# Antibody Fv variants against enhancer of rudimentary-like protein

The target was the enhancer of rudimentary-like protein from Diptera. The site on it combined a basic loop with neighbouring helices, where hydrophobic side chains lay among charged ones.

Target sequence: MSHTILLVQPGACPQSRTFCDYESLNECMEGVCKSYEDHLKKLYPNKRTIKYEIGQLFDFIDTMRDICCLVYQKTTRTYAPFNKKWIKDKLYVMLRSAS

Starting antibody Fv: VH: EVQLVQSGAEVKKPGASVKVSCKASGYTFTDFNIHWVRQAPGQGLEWIGYIDPQDGDTTYARKFQGRVTMTADTSTSTVYMELSSLRSEDTAVYYCARPDVIGIPYFLYWGQGTLVTVSS VL: DVQVTQSPSSLSASVGDRVTITCRSSQSLDSSHKFHGLSWYLHKPGKAPQLLIYEASTRASGVPDRFSGSGSGTDFTLTISSLQPEDFATYYCQQYTTKPLTFGQGTKVEIK

Predicted structure:
């Protein structure tokens, strides 16, 4: 619904900057979870399943030098920026409701 | 209804081991971690660690690493906590606990507690 | 390790009294801007702990309105607006923002 652009700088090097776009905010938040899950698969390639606590996801997000998203606003026809703290709030709600 | 039912009280001598069971019912056993918390006489609550029953992965508080082993049996929906090299200060009521929601460890469901007494 | 410290260690009160218990953390418990990793439990001898409050201020299902929680950062409060006979117990705060999970030392609420 709201086109969303995720902007990430994982480390100190500016060349590490990347972005992904999503058709909705929910898909963007799922994409952040997927990124962490892929990170865990690389760390623990022998585990059959991936399960984590929300504090682990938030610690992962905090290892990034920068993360934010741009969310399309239909009313203004512009993208509004949302910071790491806002992203964490959305992730918390999404993962809590998944139970 | 979610229930956690623990094994009965144990009396042990110093240097022995104890294995406490926690049988879960009323939910999908492998979806939630099971935590262990104890309370020694006159003391507060102390977190020991947890097990992920899906794959047997564990995390222990530093104080207990090397002495505690947690296991899960999915066929009986039962978690076990074994504490070895027992000392008198290990005398406590041991609780298993399950979080309210997946991945956020505040505990809505508790076992009834198992008294472990370590005495010579 | 994050330490949480309760105050007072014990108190005496009568039925109907307003009771306030504090929990202070050695580090911020703010998981995010809205969510704080602190819970409160009621514990009676011979019974399992009972969850009262999670996310610093959200009452668990079935917990009476007289229980309320507040706070953020490092300072948190449990308030019982009008103490009832069943409320004489020991109360614990617990942080779950970081591992190891830690509990306060407890606050015993006794009948005066």
């Amino acid at each position: 619904m709201s086109h969303t652009i995720l902007l990430v700088q994982p480390g100190a090097c500016p060349q590490s900057r990347t972005f992904c776009d999503y058709e909705s905010l929910n898909e963007c938040m799922e994409g952040v979870c997927k990124s962490y899950e892929d990170h865990l698969k690389k760390l623990y390639p022998n585990k059959r399943t991936i399960k984590y606590e929300i504090g682990q996801l938030f610690d992962f997000i905090d290892t990034m030098r920068d993360i934010c998203c741009l969310v399309y606003q239909k009313t203004t026809r512009t993208y509004a920026p949302f910071n790491k703290k806002w992203i964490k709030d959305k992730l918390y709600v999404m993962l809590r409701s998944a139970s | 209804e979610v229930q956690l039912v623990q094994s009965g009280a144990e009396v042990k001598k110093p240097g022995a081991s104890v294995k406490v069971s926690c049988k879960a019912s009323g939910y999908t056993f492998t979806d939630f971690n099971i935590h262990w918390v104890r309370q020694a006489p006159g003391q507060g609550l102390e977190w020991i660690g947890y097990i992920d029953p899906q794959d047997g992965d564990t995390t222990y508080a530093r104080k207990f690493q090397g002495r505690v082993t947690m296991t899960a049996d999915t066929s009986t929906s039962t978690v076990y906590m074994e504490l070895s090299s027992l000392r008198s200060e290990d005398t406590a009521v041991y609780y298993c606990a399950r979080p309210d929601v997946i991945g956020i460890p505040y505990f809505l469901y508790w076992g009834q507690g198992t008294l472990v007494t370590v005495s010579s | 390790d994050v330490q949480v410290t309760q105050s007072p260690s014990s108190l005496s009160a009568s039925v109907g009294d307003r009771v306030t218990i504090t929990c202070r953390s050695s580090q911020s418990l703010d998981s995010s801007h809205k969510f704080h990793g602190l819970s409160w439990y009621l514990h009676k001898p011979g019974k399992a702990p009972q969850l009262l409050i999670y996310e610093a201020s959200t009452r668990a299902s079935g917990v009476p309105d007289r229980f309320s929680g507040s706070g953020s950062g490092t300072d948190f409060t449990l308030t019982i607006s009008s103490l009832q006979p069943e409320d004489f117990a020991t109360y614990y705060c617990q942080q779950y923002t970081t591992k190891p999970l830690t509990f306060g030392q407890g606050t015993k609420v006794e009948i005066k």

All structures and changes in binding described here came from computation, and none was observed in an experiment. Residues are numbered sequentially along each chain, not by an antibody scheme. Each trial was built on and compared with the reference, the best design up to that point.

## 1. Heavy-chain H35->K

Heavy-chain H35->K was predicted to weaken binding greatly and was not kept. The histidine, in CDR-H1, had only grazed target E53, yet with lysine the antibody could not be placed reliably on the target. So slight a contact did not explain the loss; the histidine may have supported the surrounding loops.

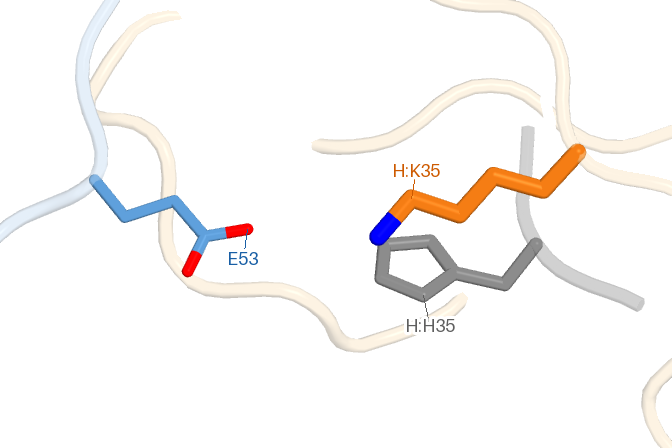
Heavy-chain H35->K beside target E53, with the old side chain in gray, the new one in orange and the target in blue. Each close-up shows one of several predicted models, with close polar atoms joined by dashes; the text follows the consensus of the predictions, so the two can differ.

## 2. Light-chain F35->R

Light-chain F35->R underperformed the reference in silico by a wide margin. The CDR-L1 phenylalanine had rested against target D89, Y92 and V93, and the arginine variant had no dependable binding pose. Despite the nearby aspartate, this helical patch probably suited a nonpolar ring better than a charge.

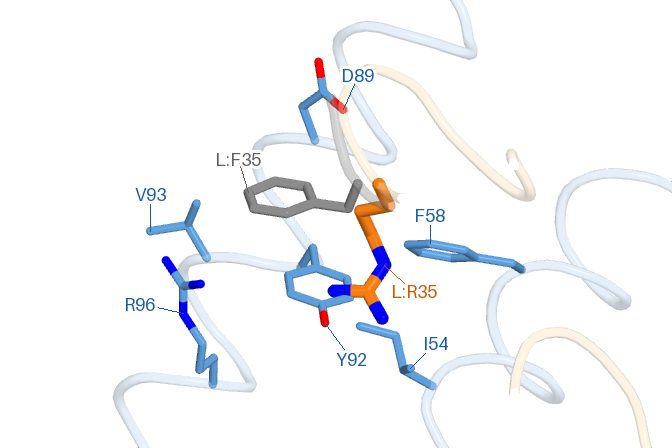
Light-chain F35->R, laid onto the reference pose, with target I54, F58, D89, Y92, V93 and R96.

## 3. Heavy-chain G103->M / light-chain K34->Y

For heavy-chain G103->M / light-chain K34->Y, the predicted effect was strongly negative. The CDR-H3 glycine had formed a backbone-to-backbone hydrogen bond with target I54, while the CDR-L1 lysine had met target D89 through packing and a backbone hydrogen bond. The variant's pose was uncertain. Methionine may have obstructed the close approach of the two backbones, but neither edit was tested alone.

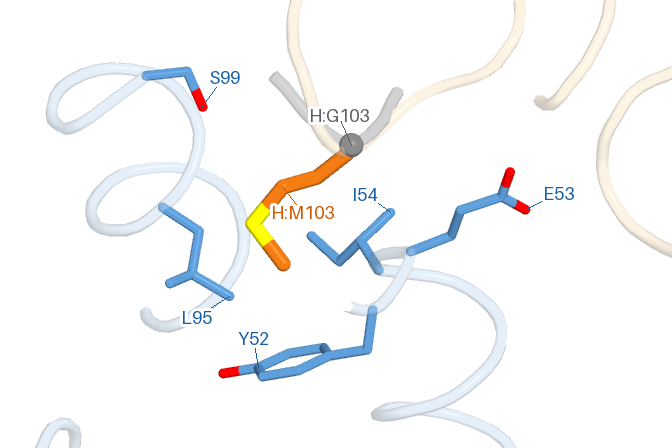
Heavy-chain G103->M among target Y52, E53, I54, L95 and S99.

## 4. Light-chain D30->E / H33->E

Light-chain D30->E / H33->E was expected to enhance affinity greatly, and this CDR-L1 variant became the reference. Light-chain D30 had made no lasting contact, whereas E30 formed a salt bridge with target K85, plausibly because glutamate reaches one carbon further. Light-chain E33 retained the backbone hydrogen bond to target D89, although it brought a negative charge close to that acid. The new bridge was the likelier source of the gain, but the pair could only be credited together.

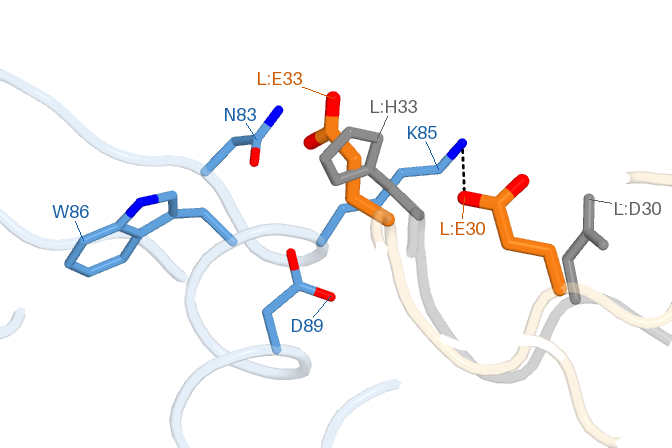
Light-chain D30->E / H33->E with target N83, K85, W86 and D89.

## 5. Light-chain E55->M

A large reduction in affinity was expected from light-chain E55->M. This CDR-L2 glutamate had lain against target Y92 and R96, hydrogen-bonding to the first and forming a salt bridge with the second. Methionine gave no well-defined complex, which suggested that a chain of similar length could not stand in for the carboxylate.

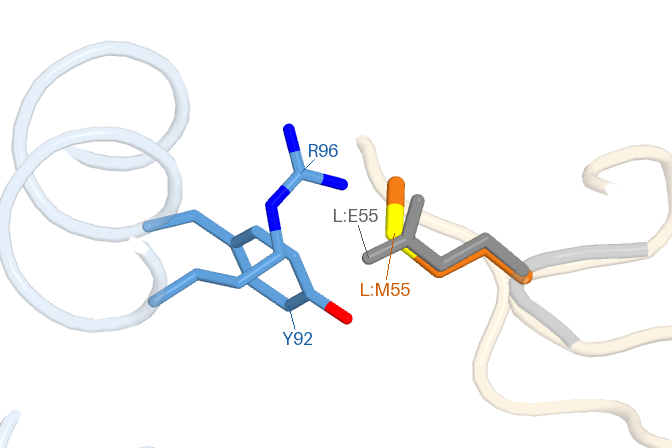
Light-chain E55->M, superimposed on the reference pose, with target Y92 and R96.

## 6. Heavy-chain N33->E / light-chain E55->Q

Heavy-chain N33->E / light-chain E55->Q underperformed severely in silico. The CDR-H1 asparagine had only brushed target K51 and E53, and the variant could not be positioned with confidence. Glutamine preserves the shape of light-chain E55 but lacks the charge that paired with target R96. That loss was consistent with trial 5, though a new heavy-chain acid near target E53 could also have been responsible.

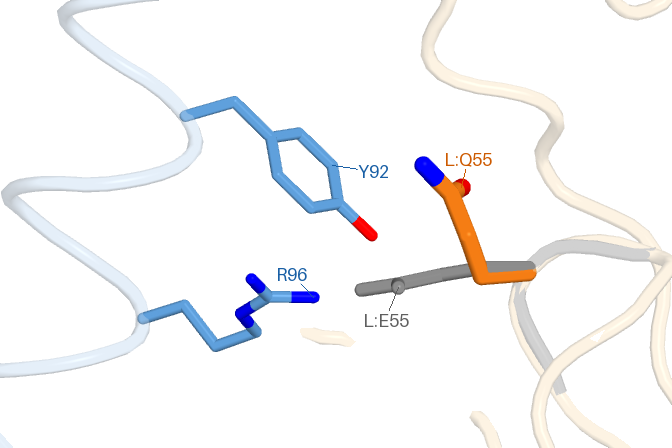
Light-chain E55->Q, laid onto the reference pose, beside target Y92 and R96.

## 7. Light-chain S31->L

Light-chain S31->L was predicted to strengthen binding and was carried forward. In CDR-L1, the serine had touched target F58 alone, while leucine reached both F58 and Y92. Light-chain E33 also came to rest against target K85. The larger, nonpolar side chain probably made better use of the surface offered by the two aromatic rings.

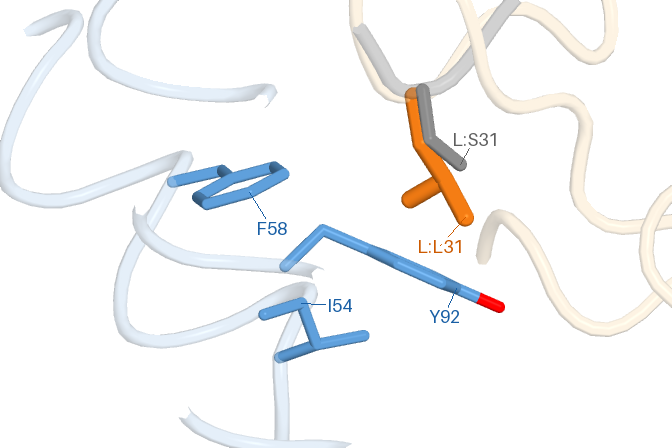
Light-chain S31->L with target I54, F58 and Y92.

## 8. Heavy-chain Q54->D

Heavy-chain Q54->D left predicted binding essentially unchanged, so the reference stood. The CDR-H2 glutamine had leaned on target T49; aspartate hydrogen-bonded to that residue and formed a salt bridge with target R48. These additions brought no clear benefit, perhaps because polar contacts on a loop must compete with water.

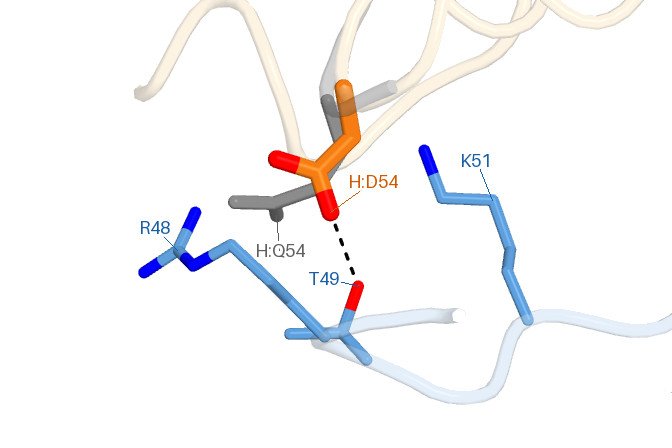
Heavy-chain Q54->D near target R48, T49 and K51.

## 9. Light-chain K99->S

The predicted effect of light-chain K99->S was about neutral, and the edit was not adopted. Serine gave up the CDR-L3 lysine's salt bridge to target E53 and made no stable contact in its place. That bridge therefore seemed to contribute little.

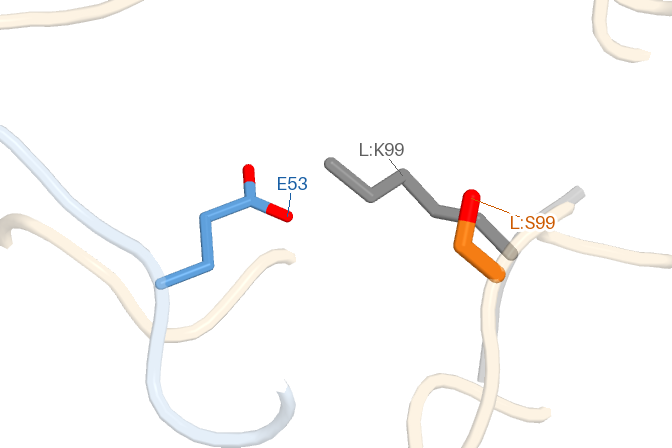
Light-chain K99->S with target E53.

## 10. Light-chain F35->L

Light-chain F35->L was expected to reduce affinity sharply. Leucine stayed against target Y92 but no longer reached D89 or V93. Contacts around target R96 also shifted: it lost its packing with light-chain E55, while gaining a salt bridge to heavy-chain D100 and hydrogen bonds to heavy-chain Y106 and light-chain Y54. These did not make up the difference. Taken with trial 2, the result suggested that the position needed the breadth of the phenyl ring as well as its hydrophobicity.

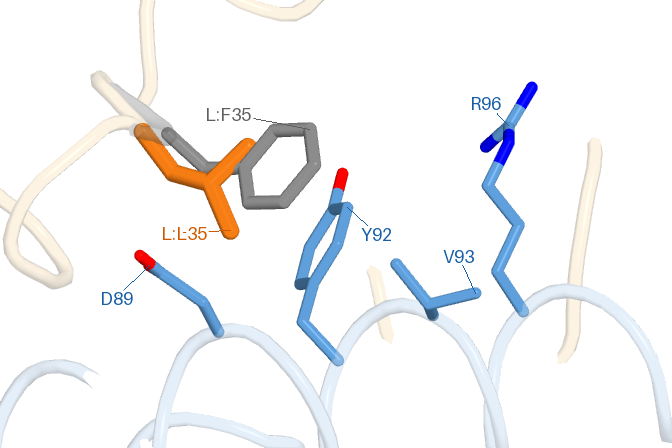
Light-chain F35->L with target D89, Y92, V93 and R96.

## 11. Light-chain T97->R

Light-chain T97->R outperformed the reference in silico and replaced it. The CDR-L3 threonine had no regular partner, but arginine formed a salt bridge with target D59. Its length and positive charge probably suited this acidic stretch of helix.

Elsewhere, heavy-chain Q54 gained a hydrogen bond to target K51, heavy-chain I102 settled against target S99, and light-chain L31 reached target I54. Heavy-chain D31 lost its backbone hydrogen bond to target K51, and light-chain K99 its bridge to target E53.

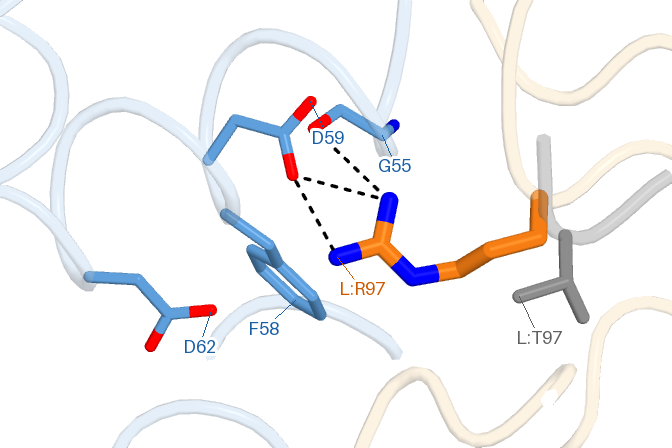
Light-chain T97->R with target G55, F58, D59 and D62.

## 12. Light-chain K99->H

Light-chain K99->H roughly matched the reference in silico and was not retained. By this point the lysine only skimmed target E53 and Q56, whereas histidine lay against E53 and hydrogen-bonded to it. As in trial 9, contact from this position appeared to matter little.

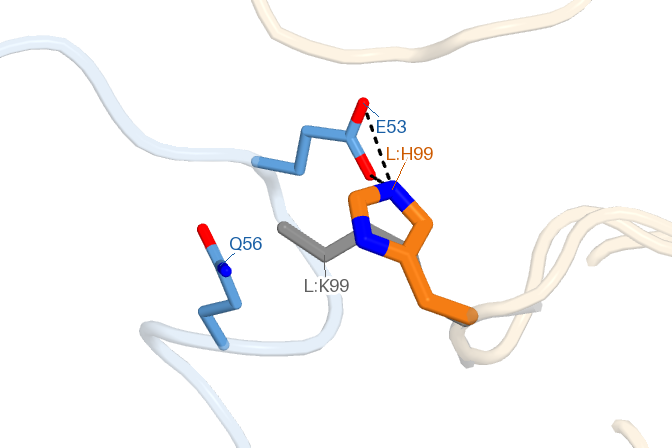
Light-chain K99->H beside target E53 and Q56.

## 13. Light-chain R97->W

Light-chain R97->W had a large negative predicted effect. The salt bridge to target D59 disappeared, and tryptophan made only glancing contact with target G55. Heavy-chain I102 and P105 lost their packing against target S99 and E53, respectively. Heavy-chain Q54 moved its hydrogen bond from target K51 to T49, and heavy-chain D31 regained its backbone bond to target K51. Besides removing a useful charge, the bulky ring may have disturbed the seating of CDR-H3.

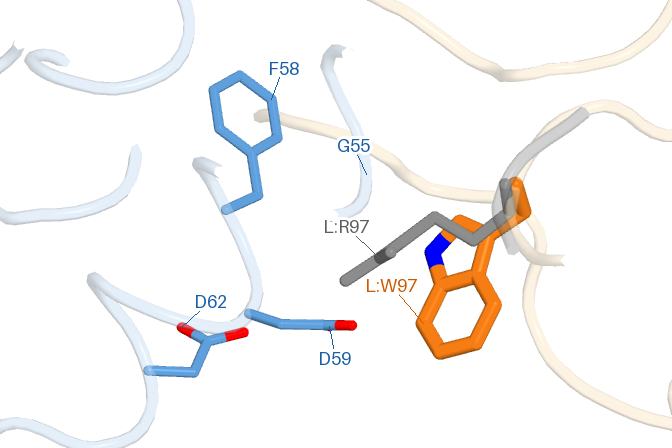
Light-chain R97->W with target G55, F58, D59 and D62.

## 14. Heavy-chain P105->D

Heavy-chain P105->D was predicted to weaken binding. The CDR-H3 proline had sat against target E53, and aspartate put a like charge beside that glutamate. Repulsion was a likely cause, possibly along with the loss of proline's rigidity. Light-chain K99 recovered its salt bridge to target E53 without offsetting the penalty.

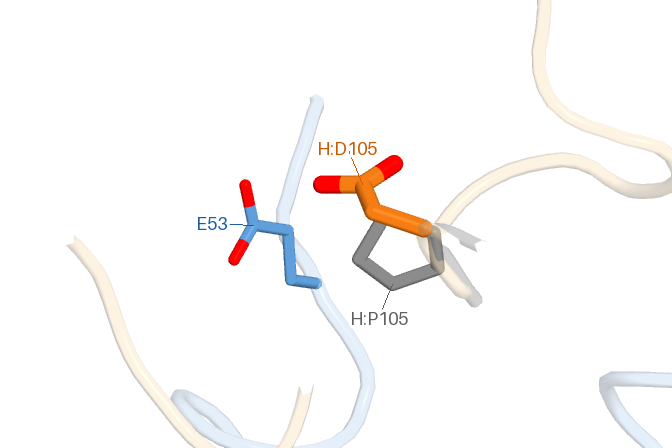
Heavy-chain P105->D next to target E53.

## 15. Light-chain L31->S / S32->W

Light-chain L31->S / S32->W underperformed heavily in silico. Light-chain L31 had covered target I54, F58 and Y92, while light-chain S32 had fitted against target K88 and D89 and hydrogen-bonded to the latter. No reliable pose emerged for the variant. Earlier references had tolerated serine at light-chain position 31, so crowding by tryptophan was a plausible further cost, although that edit was not isolated.

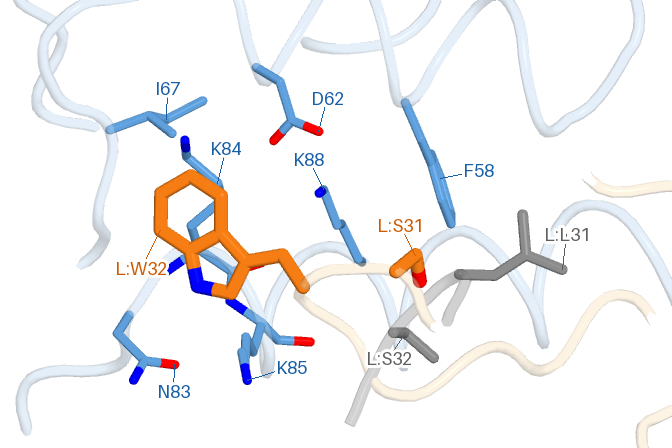
Light-chain L31->S / S32->W, laid onto the reference pose, with target residues including F58, D62, K85 and K88.

## The best design and what the predictions favored

The best design was the reference from trial 11, carrying light-chain D30->E / S31->L / H33->E / T97->R. It far outperformed the start in silico, and its interface was modelled with confidence.

Final sequence: VH: EVQLVQSGAEVKKPGASVKVSCKASGYTFTDFNIHWVRQAPGQGLEWIGYIDPQDGDTTYARKFQGRVTMTADTSTSTVYMELSSLRSEDTAVYYCARPDVIGIPYFLYWGQGTLVTVSS VL: DVQVTQSPSSLSASVGDRVTITCRSSQSLELSEKFHGLSWYLHKPGKAPQLLIYEASTRASGVPDRFSGSGSGTDFTLTISSLQPEDFATYYCQQYRTKPLTFGQGTKVEIK

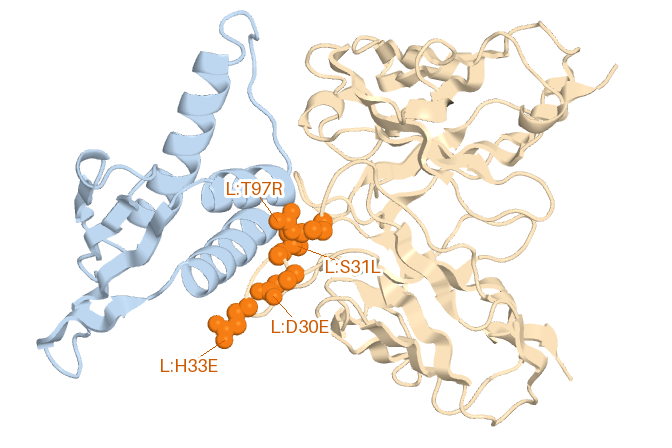
The whole final complex, with the target in pale blue, the antibody in pale orange and the side chains that differ from the start as orange spheres.

The predictions favored nonpolar cover over target I54, F58, Y92 and V93, supplied by leucine at light-chain 31 and phenylalanine at light-chain 35, alongside the untested heavy-chain I104. Around this patch they favored complementary charges: glutamate at light-chain 55 for target R96, arginine at light-chain 97 for target D59, and glutamate at light-chain 30 for target K85, the last assessed only together with light-chain E33. Heavy-chain D52 and D57 paired with target K51 and K47 but were never varied.

The predictions disfavored replacing the light-chain F35 ring, removing the charge of light-chain E55 or R97, and placing lysine at heavy-chain 35 or aspartate at heavy-chain 105. Paired edits suggested, less firmly, keeping heavy-chain G103 and light-chain S32 small. Extra polar contacts from heavy-chain 54 or light-chain 99 offered no predicted advantage.